# A nanobody against Mini-ribonuclease 3

The target was Mini-ribonuclease 3 from an uncultured Romboutsia species.

Target sequence, possibly one domain of the protein: HKSAVKYVNAKAQATIIHNIENQLTEDELRIYKRGRNQKSHTSPKNADIIDYKHATGFEALIGYLYLDKNYERLDYIISEGIKIIENNM

Starting nanobody, numbered sequentially rather than by an antibody scheme: EVQLVESGGGLVQPGGSLRLSCAASGRTSSIRSMAWFRQAPGQEREFVAGIHILIGIALYADSVRGRFTNSRDNSKNTLYLQMNSLRAEDTAVYYCAASKKPLTSSTLNPAGFDYWGQGTLVTVSS

Folding the sequences together gives this model.
């Protein structure tokens, strides 16, 4: 069962990806879109489905970068995401 | 001044499940990331799973991806590790760790963490 904590994180992650999407490489964008467009059998009851899909794509991108050992890119994207969220606060 | 207390370890059969808890107390507002590490006898501590506190990004070691899930309960300052499909090689002492730094590639290394719990033993044995 999806908690309210997951919903808050999904909105933050969706905000991040909206702000950095044009900075993604062709391969990164493909990975993000594949994760975003996955069929979902379980959606959070009280979460925006669009935010949830964007967050799923963002998580797929982060996991891909980590497993590919592309740490420079991984650290950059995380750092940009933190800046974006802190500026919106 | 941050204290971390793990619980939930025990003896479980292969294929079974356990849920570990890490309760954080003290001046927790400075914590930016938390993680689980594990250490089997004669081995170095290895990264298992980590999470960024603010944005919820999680990383998992390749050996546990798909079987273990990190989650956090903000209302209780508690980090959970749900461990499914346990195997004998998962036997280890599991440690909770916390850092003032965000989750990055350096948090795959124990040296990147400021606070540590005392550990909880997980034994997977038939």
């Amino acid at each position: 069962h999806k908690s309210a904590v997951k919903y808050v994180n999904a909105k933050a992650q969706a905000t991040i990806i909206h702000n950095i999407e044009n900075q993604l490489t062709e391969d990164e964008l493909r990975i993000y879109k594949r994760g975003r467009n996955q069929k979902s059998h379980t959606s959070p009851k009280n979460a925006d489905i669009i935010d949830y899909k964007h967050a799923t794509g963002f998580e797929a991108l982060i996991g891909y970068l980590y497993l590919d050992k592309n740490y420079e890119r991984l650290d950059y994207i995380i750092s940009e995401g933190i800046k974006i969220i802190e500026n919106n606060m | 001044e941050v204290q971390l207390v793990e619980s939930g370890g025990g003896l479980v059969q292969p294929g079974g499940s356990l849920r570990l808890s890490c309760a954080a107390s003290g001046r927790t507002s400075s914590i930016r990331s938390m993680a689980w590490f594990r250490q089997a006898p004669g081995q170095e501590r290895e990264f298992v799973a980590g999470i960024h506190i603010l944005i919820g990004i999680a990383l998992y070691a390749d050996s546990v991806r798909g079987r273990f899930t990190n989650s956090r309960d903000n209302s209780k300052n508690t980090l959970y590790l749900q461990m499914n499909s346990l195997r004998a090689e998962d036997t280890a002492v599991y440690y909770c760790a916390a850092s003032k730094k965000p989750l990055t590639s350096s948090t795959l290394n124990p040296a990147g963490f400021d606070y540590w719990g005392q550990g909880t033993l997980v034994t997977v044995s038939s």

All structures and effects on binding described here were predicted by computer, and none was measured.

## The CDR2 and CDR3 loops

The first design carried G56F/L103M/T104S/S105G, and predicted affinity fell relative to the starting nanobody, the initial incumbent. It put an aromatic ring in CDR2 and changed three consecutive CDR3 residues. Neither molecule could be placed reliably on the target, so no contacts were available to explain the difference.

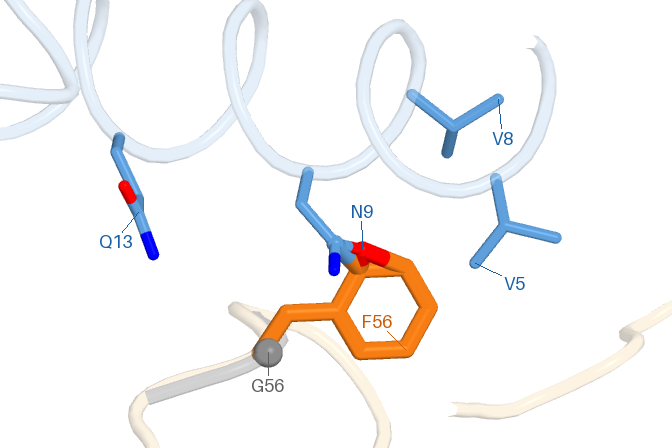
G56F near target Val5, Val8, Asn9 and Gln13, with the old side chain in gray, the new one in orange and target residues in blue. In every panel, a dashed line is a polar contact in that particular model; some don't hold up in repeat predictions, and the text doesn't count them.

G56P/I57A, also made on the starting sequence, was predicted to weaken binding. Proline restricts a backbone that glycine leaves flexible, and alanine removes most of isoleucine's greasy surface. Either might have cost CDR2 something, but the binding mode remained undefined.

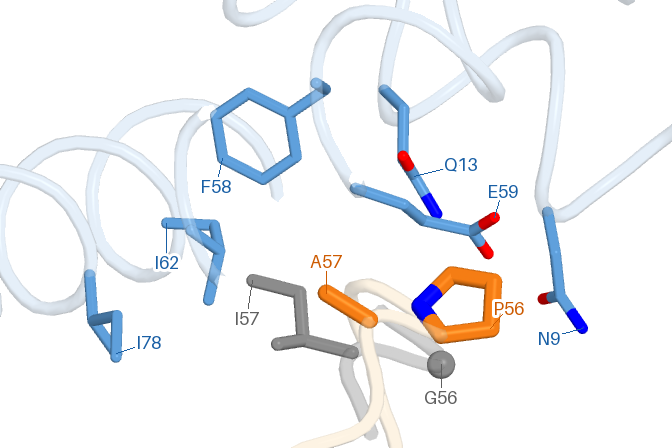
G56P/I57A with target Asn9, Gln13, Phe58, Ile62 and Ile78.

I57S/L108M was expected to hurt as well. It made a hydrophobic CDR2 position small and polar and put a more flexible side chain in CDR3. Again no trustworthy complex emerged to suggest a cause.

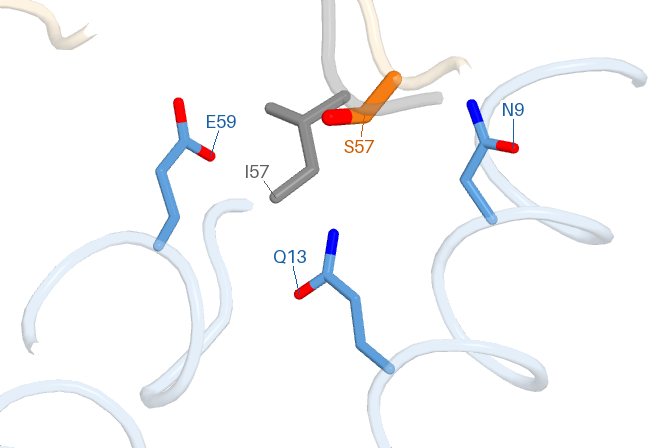
I57S near target Asn9, Gln13 and Glu59, with the old binder laid onto the new pose.

With P102V/T104I in CDR3, predicted affinity rose, and this design became the incumbent. The nanobody now had a credible position on the target. Its Val102 lay against target Ile82, while its Ile104 packed on target Leu74 and Ile78 and made a backbone hydrogen bond to target Asp75. Branched aliphatic side chains plausibly suited this hydrophobic stretch of helix.

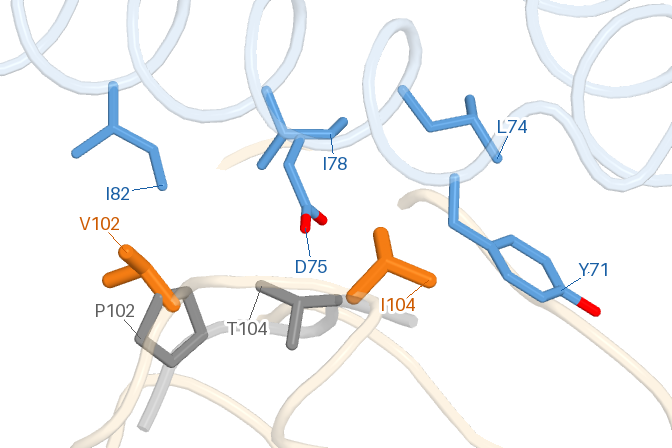
P102V/T104I with target Tyr71, Leu74, Asp75, Ile78 and Ile82.

I104T, which reversed one of those mutations, was predicted to weaken binding. Threonine is shorter than isoleucine and carries a hydroxyl, so it offered less nonpolar surface to target Leu74 and Ile78, and the complex became uncertain again. In this background, Val102 was not enough without Ile104.

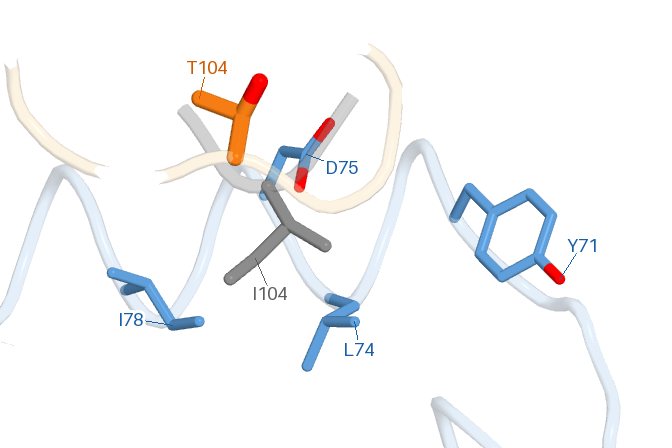
I104T beside target Tyr71, Leu74, Asp75 and Ile78.

## Binder Ile55 and the surrounding loop positions

Predicted affinity fell sharply when I55N was made in the P102V/T104I incumbent. The binder's Ile55, in CDR2, had rested on target Ile16 and Ile78 while its backbone hydrogen-bonded to target Gln13. With asparagine, no reliable pose remained. The two side chains are similar in size, so the likely problem was a polar amide facing a hydrophobic surface.

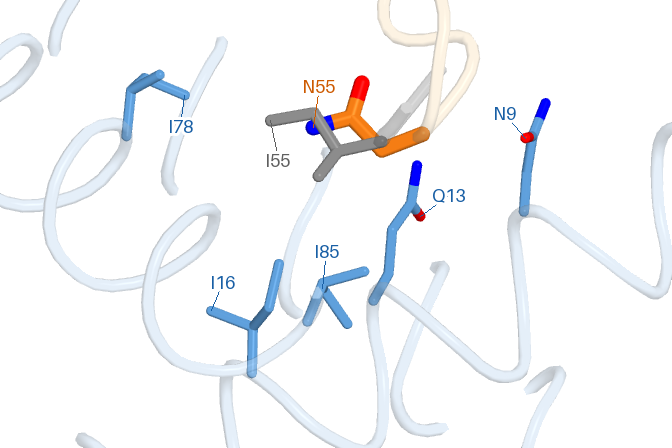
I55N laid onto the earlier design's pose, with target Gln13, Ile16, Ile78 and Ile85.

L103F was expected to hurt. The binder's Leu103 had leaned on target Asp75, and the phenylalanine version could not be positioned with confidence. A rigid ring may have fitted poorly beside that acidic residue, although the contacts did not settle the matter.

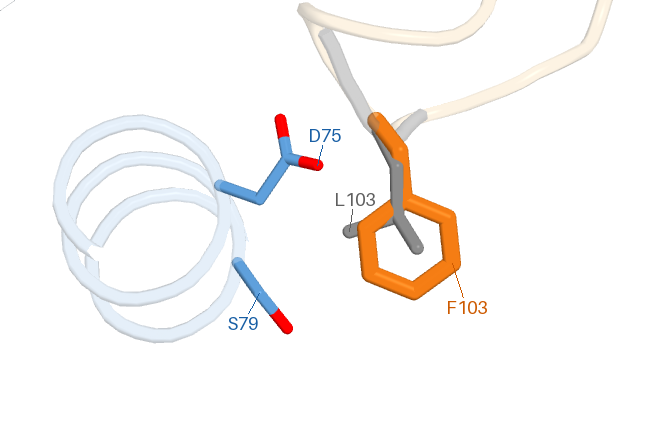
L103F near target Asp75 and Ser79.

R32F/L54N/I55V/S105K was predicted to weaken binding greatly. The binder's Arg32, in CDR1, had no lasting contact to lose, but Leu54 had covered target Ile82, Ile55 had met target Ile16 and Ile78, and Ser105 had hydrogen-bonded to target Asp75 through both backbone and side chain. The mutations cut CDR2's hydrophobic surface and replaced a compact hydrogen-bond donor with a long, charged one. The pose became unreliable, and no single change could be blamed.

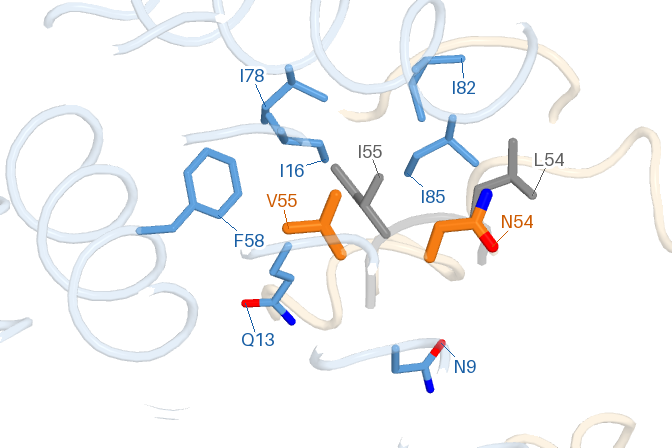
L54N/I55V with target Gln13, Ile16, Ile78, Ile82 and Ile85.

G56N/I57K/L59I/S105P brought a large fall in predicted affinity and left no dependable complex. In the incumbent, Gly56 had only grazed target Asn9 and Gln13, Ile57 had sat on target Phe58 and Ile62, and Leu59 had met target Tyr66. Lysine at 57 would bring a charge to a nonpolar patch, and proline at 105 lacks the amide hydrogen and hydroxyl that serine could offer target Asp75. Both were plausible liabilities, though neither was isolated.

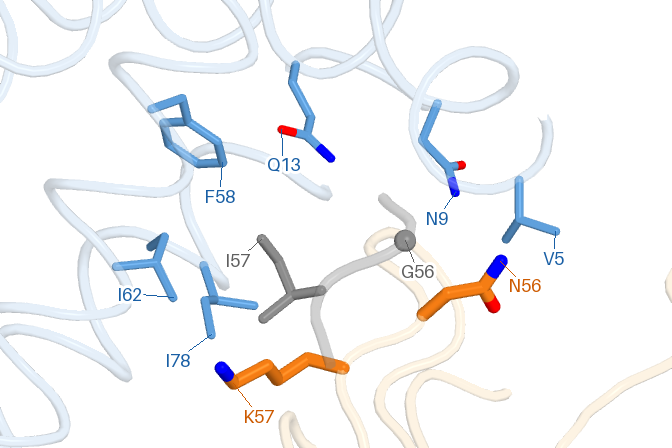
G56N/I57K with target Asn9, Gln13, Phe58, Ile62 and Ile78.

On its own, I55Y was expected to hurt badly. The packing of binder Ile55 on target Ile16 and Ile78 gave way to an uncertain pose. Taken with the asparagine result, this suggested a site that preferred a compact aliphatic group to either a polar amide or a bulky phenol.

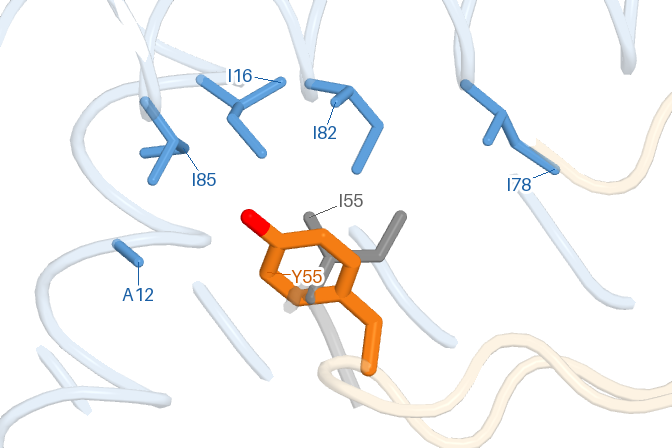
I55Y among target Ala12, Ile16, Ile78, Ile82 and Ile85.

Predicted affinity also fell steeply for I55Y/V102W/I104K/L108I. Besides the tyrosine in CDR2, it put a large indole where valine had touched target Ile82, a charge where isoleucine had covered target Leu74 and Ile78, and a differently branched residue where leucine had met target Tyr71. No convincing complex formed in the prediction. Because I55Y alone had been so costly, little could be learned about the other mutations.

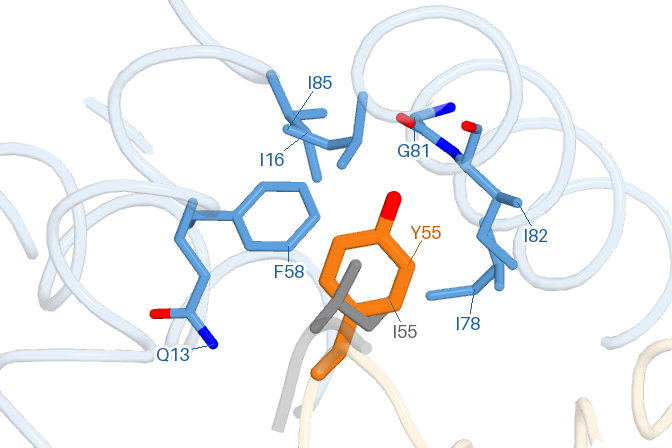
I55Y with target Gln13, Ile16, Phe58, Ile78, Ile82 and Ile85.

R32K/I55Y/I57V/V102I was predicted to weaken binding substantially. The tyrosine's companions were conservative: binder position 32 kept its charge, position 57 became smaller where it had faced target Phe58 and Ile62, and position 102 grew where it had faced target Ile82. They did not rescue the pose, and the incumbent remained P102V/T104I.

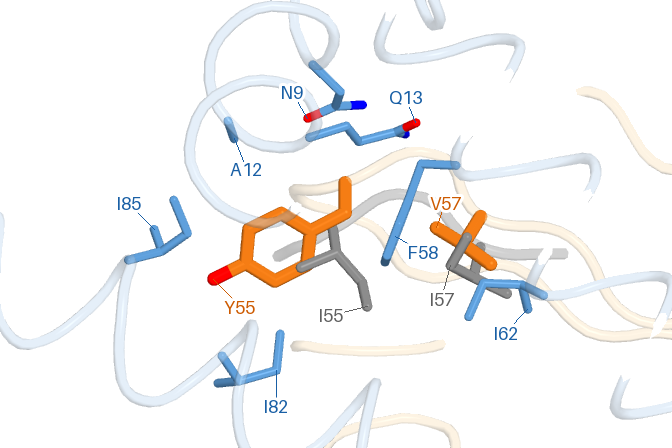
I55Y/I57V with target Ala12, Gln13, Phe58, Ile62, Ile82 and Ile85.

## Around target Ile82, Gln13 and Asp75

H52E, in CDR2, was expected to help, and it was carried forward with P102V/T104I. Glutamate packed on target Ile82 just as histidine had, so its own contacts did not explain the gain. Its neighbors shifted, however: binder Leu54 reached target Glu86, and binder Ile55 left target Ile78 and picked up Ile85. In CDR3, Leu103 let go of target Asp75, and Ile104 exchanged its backbone hydrogen bond to that residue for packing. The benefit may have come from this reseating of the loops.

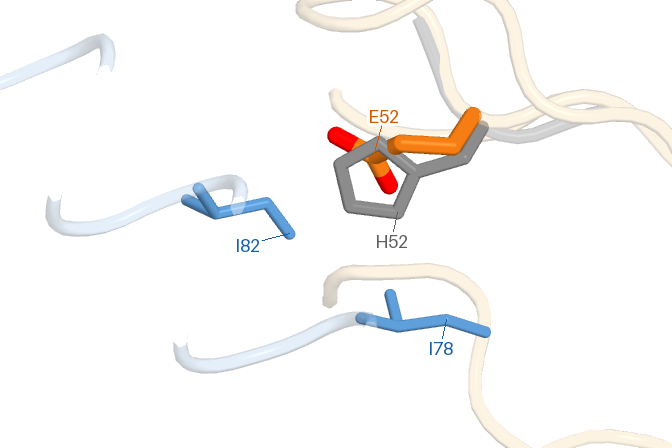
H52E near target Ile78 and Ile82.

I55V/G56S lowered predicted affinity relative to the new incumbent. Binder Val55 kept the backbone hydrogen bond to target Gln13 and the packing on target Ile16 and Ile85, but no longer reached target Ile82. Ser56 packed on and hydrogen-bonded to target Asn9, which glycine had only brushed, and binder Ile57 moved from target Ile62 to Ile78. The added polar contact apparently did not repay the altered packing, though the two mutations were not separated.

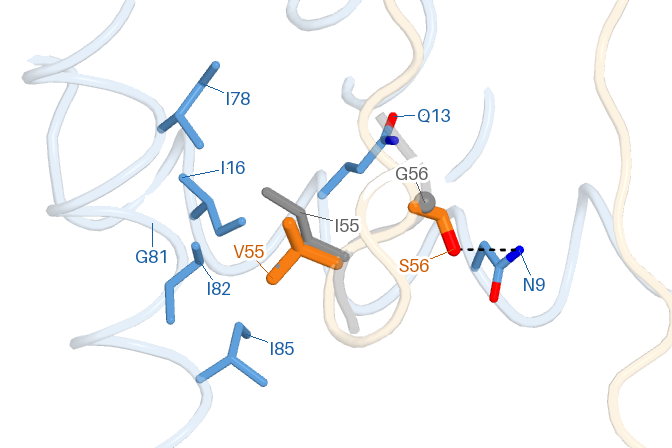
I55V/G56S with target Asn9, Gln13, Ile16, Ile82 and Ile85.

V102P/I104T/S105A/G112D was predicted to strengthen binding and became the incumbent, with Glu52 retained. The restored Pro102 touched target Ile82 as valine had, and the restored Thr104 kept target Asp75 but lost Ile78. Ala105 preserved the packing on target Tyr71 and the backbone hydrogen bond to Asp75. It gave up serine's side-chain bond to that aspartate, but binder Ser106 gained one. Asp112 made no persistent contact with the target.

No one mutation could be credited. Yet I104T had been unfavorable earlier and now belonged to an improved design, so the need for isoleucine there seemed to depend on the rest of the sequence.

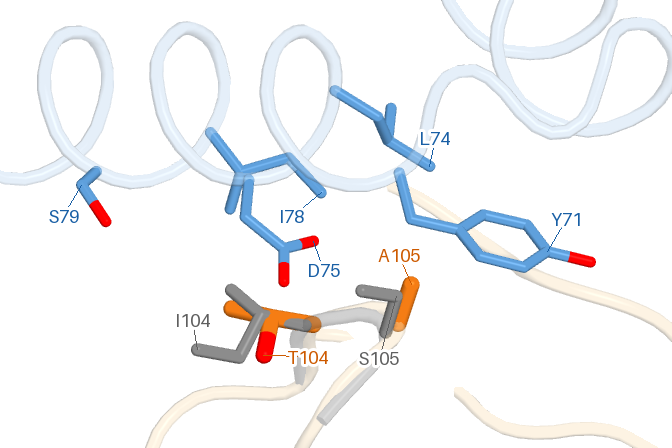
I104T/S105A with target Tyr71, Leu74, Asp75, Ile78 and Ser79.

For I57F/L103V, predicted affinity fell a long way. Binder Phe57 met the same target residues as isoleucine had, Phe58, Ile62 and Ile78, and position 103 still only skimmed target Ile78. The changes appeared elsewhere. Binder Glu52 lost target Ile82, Ser106 lost its backbone hydrogen bond to target Asp75, and framework Asp62 lost a salt bridge with target Lys69. New packing of binder Leu59 on target Ile62 and binder Asp62 on target Leu67 did not compensate. The larger ring may have displaced the nanobody, although L103V could have contributed.

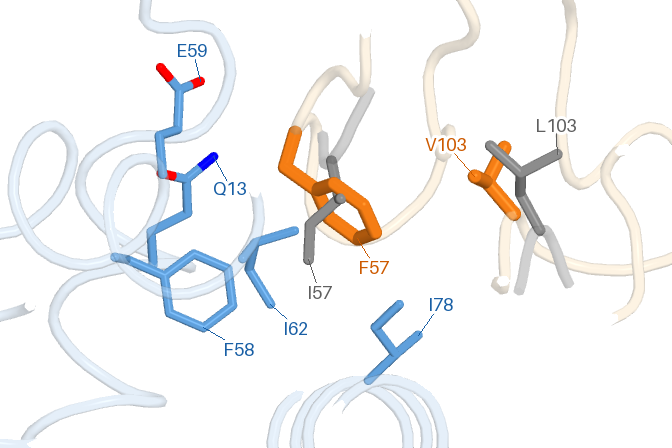
I57F/L103V with target Gln13, Phe58, Glu59, Ile62 and Ile78.

E52Q was expected to hurt, and the incumbent stood. Binder Gln52 packed on target Ile82 as glutamate had, with nearly the same shape but no charge. Glutamate had now outperformed both histidine and glutamine, which suggested a role for the negative charge, though no contact revealed what it was.

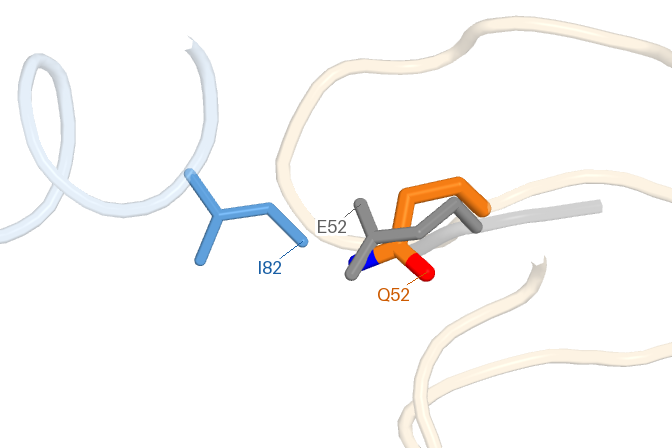
E52Q beside target Ile82.

## The interface as a whole

The best design differed from the start by H52E/S105A/G112D. It was predicted to bind far more strongly, with moderate confidence in the modelled interface.

Final sequence: EVQLVESGGGLVQPGGSLRLSCAASGRTSSIRSMAWFRQAPGQEREFVAGIEILIGIALYADSVRGRFTNSRDNSKNTLYLQMNSLRAEDTAVYYCAASKKPLTASTLNPADFDYWGQGTLVTVSS

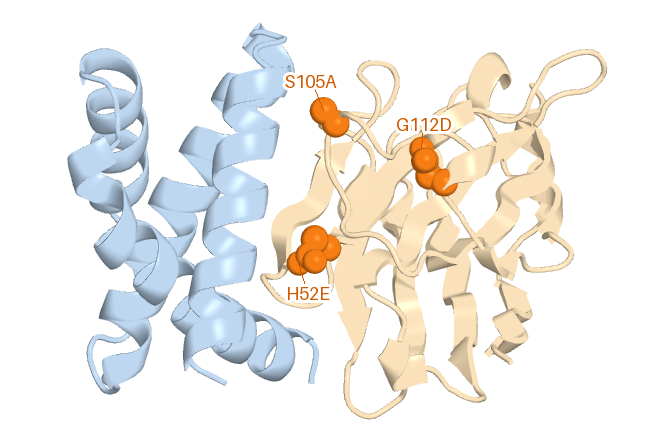
The whole final complex, with the target in pale blue, the binder in pale orange and side chains that differ from the start as orange spheres.

The predictions favored a compact, aliphatic CDR2 against the target's hydrophobic helical face. Binder Ile55 was the best-supported requirement, packing on target Ile16, Ile82 and Ile85 while its backbone and that of Gly56 hydrogen-bonded to target Gln13. Binder Leu54 covered target Ile82, Ile85 and Glu86, Ile57 met target Phe58, Ile62 and Ile78, and Leu59 rested on target Tyr66, although these positions were changed only in combinations. Glutamate was the preferred residue at 52.

In CDR3, the favored arrangement had small residues around target Asp75: Thr104 packed on it, the backbones of Ala105 and Ser106 hydrogen-bonded to it, and the Ser106 hydroxyl bonded to it too. Nonpolar contacts flanked them, from binder Pro102 to target Ile82, Ala105 to target Tyr71 and Leu108 to target Tyr66. Salt bridges joined binder Arg32 to target Glu86 and binder Asp62 to target Lys69, but neither was tested alone.

The predictions argued most clearly against asparagine or tyrosine at binder position 55, and also against phenylalanine at 103 and glutamine in place of Glu52. With less certainty, since the mutations came in groups, they disfavored replacing Gly56, making position 57 smaller, polar, charged or aromatic, and putting lysine or proline at 105.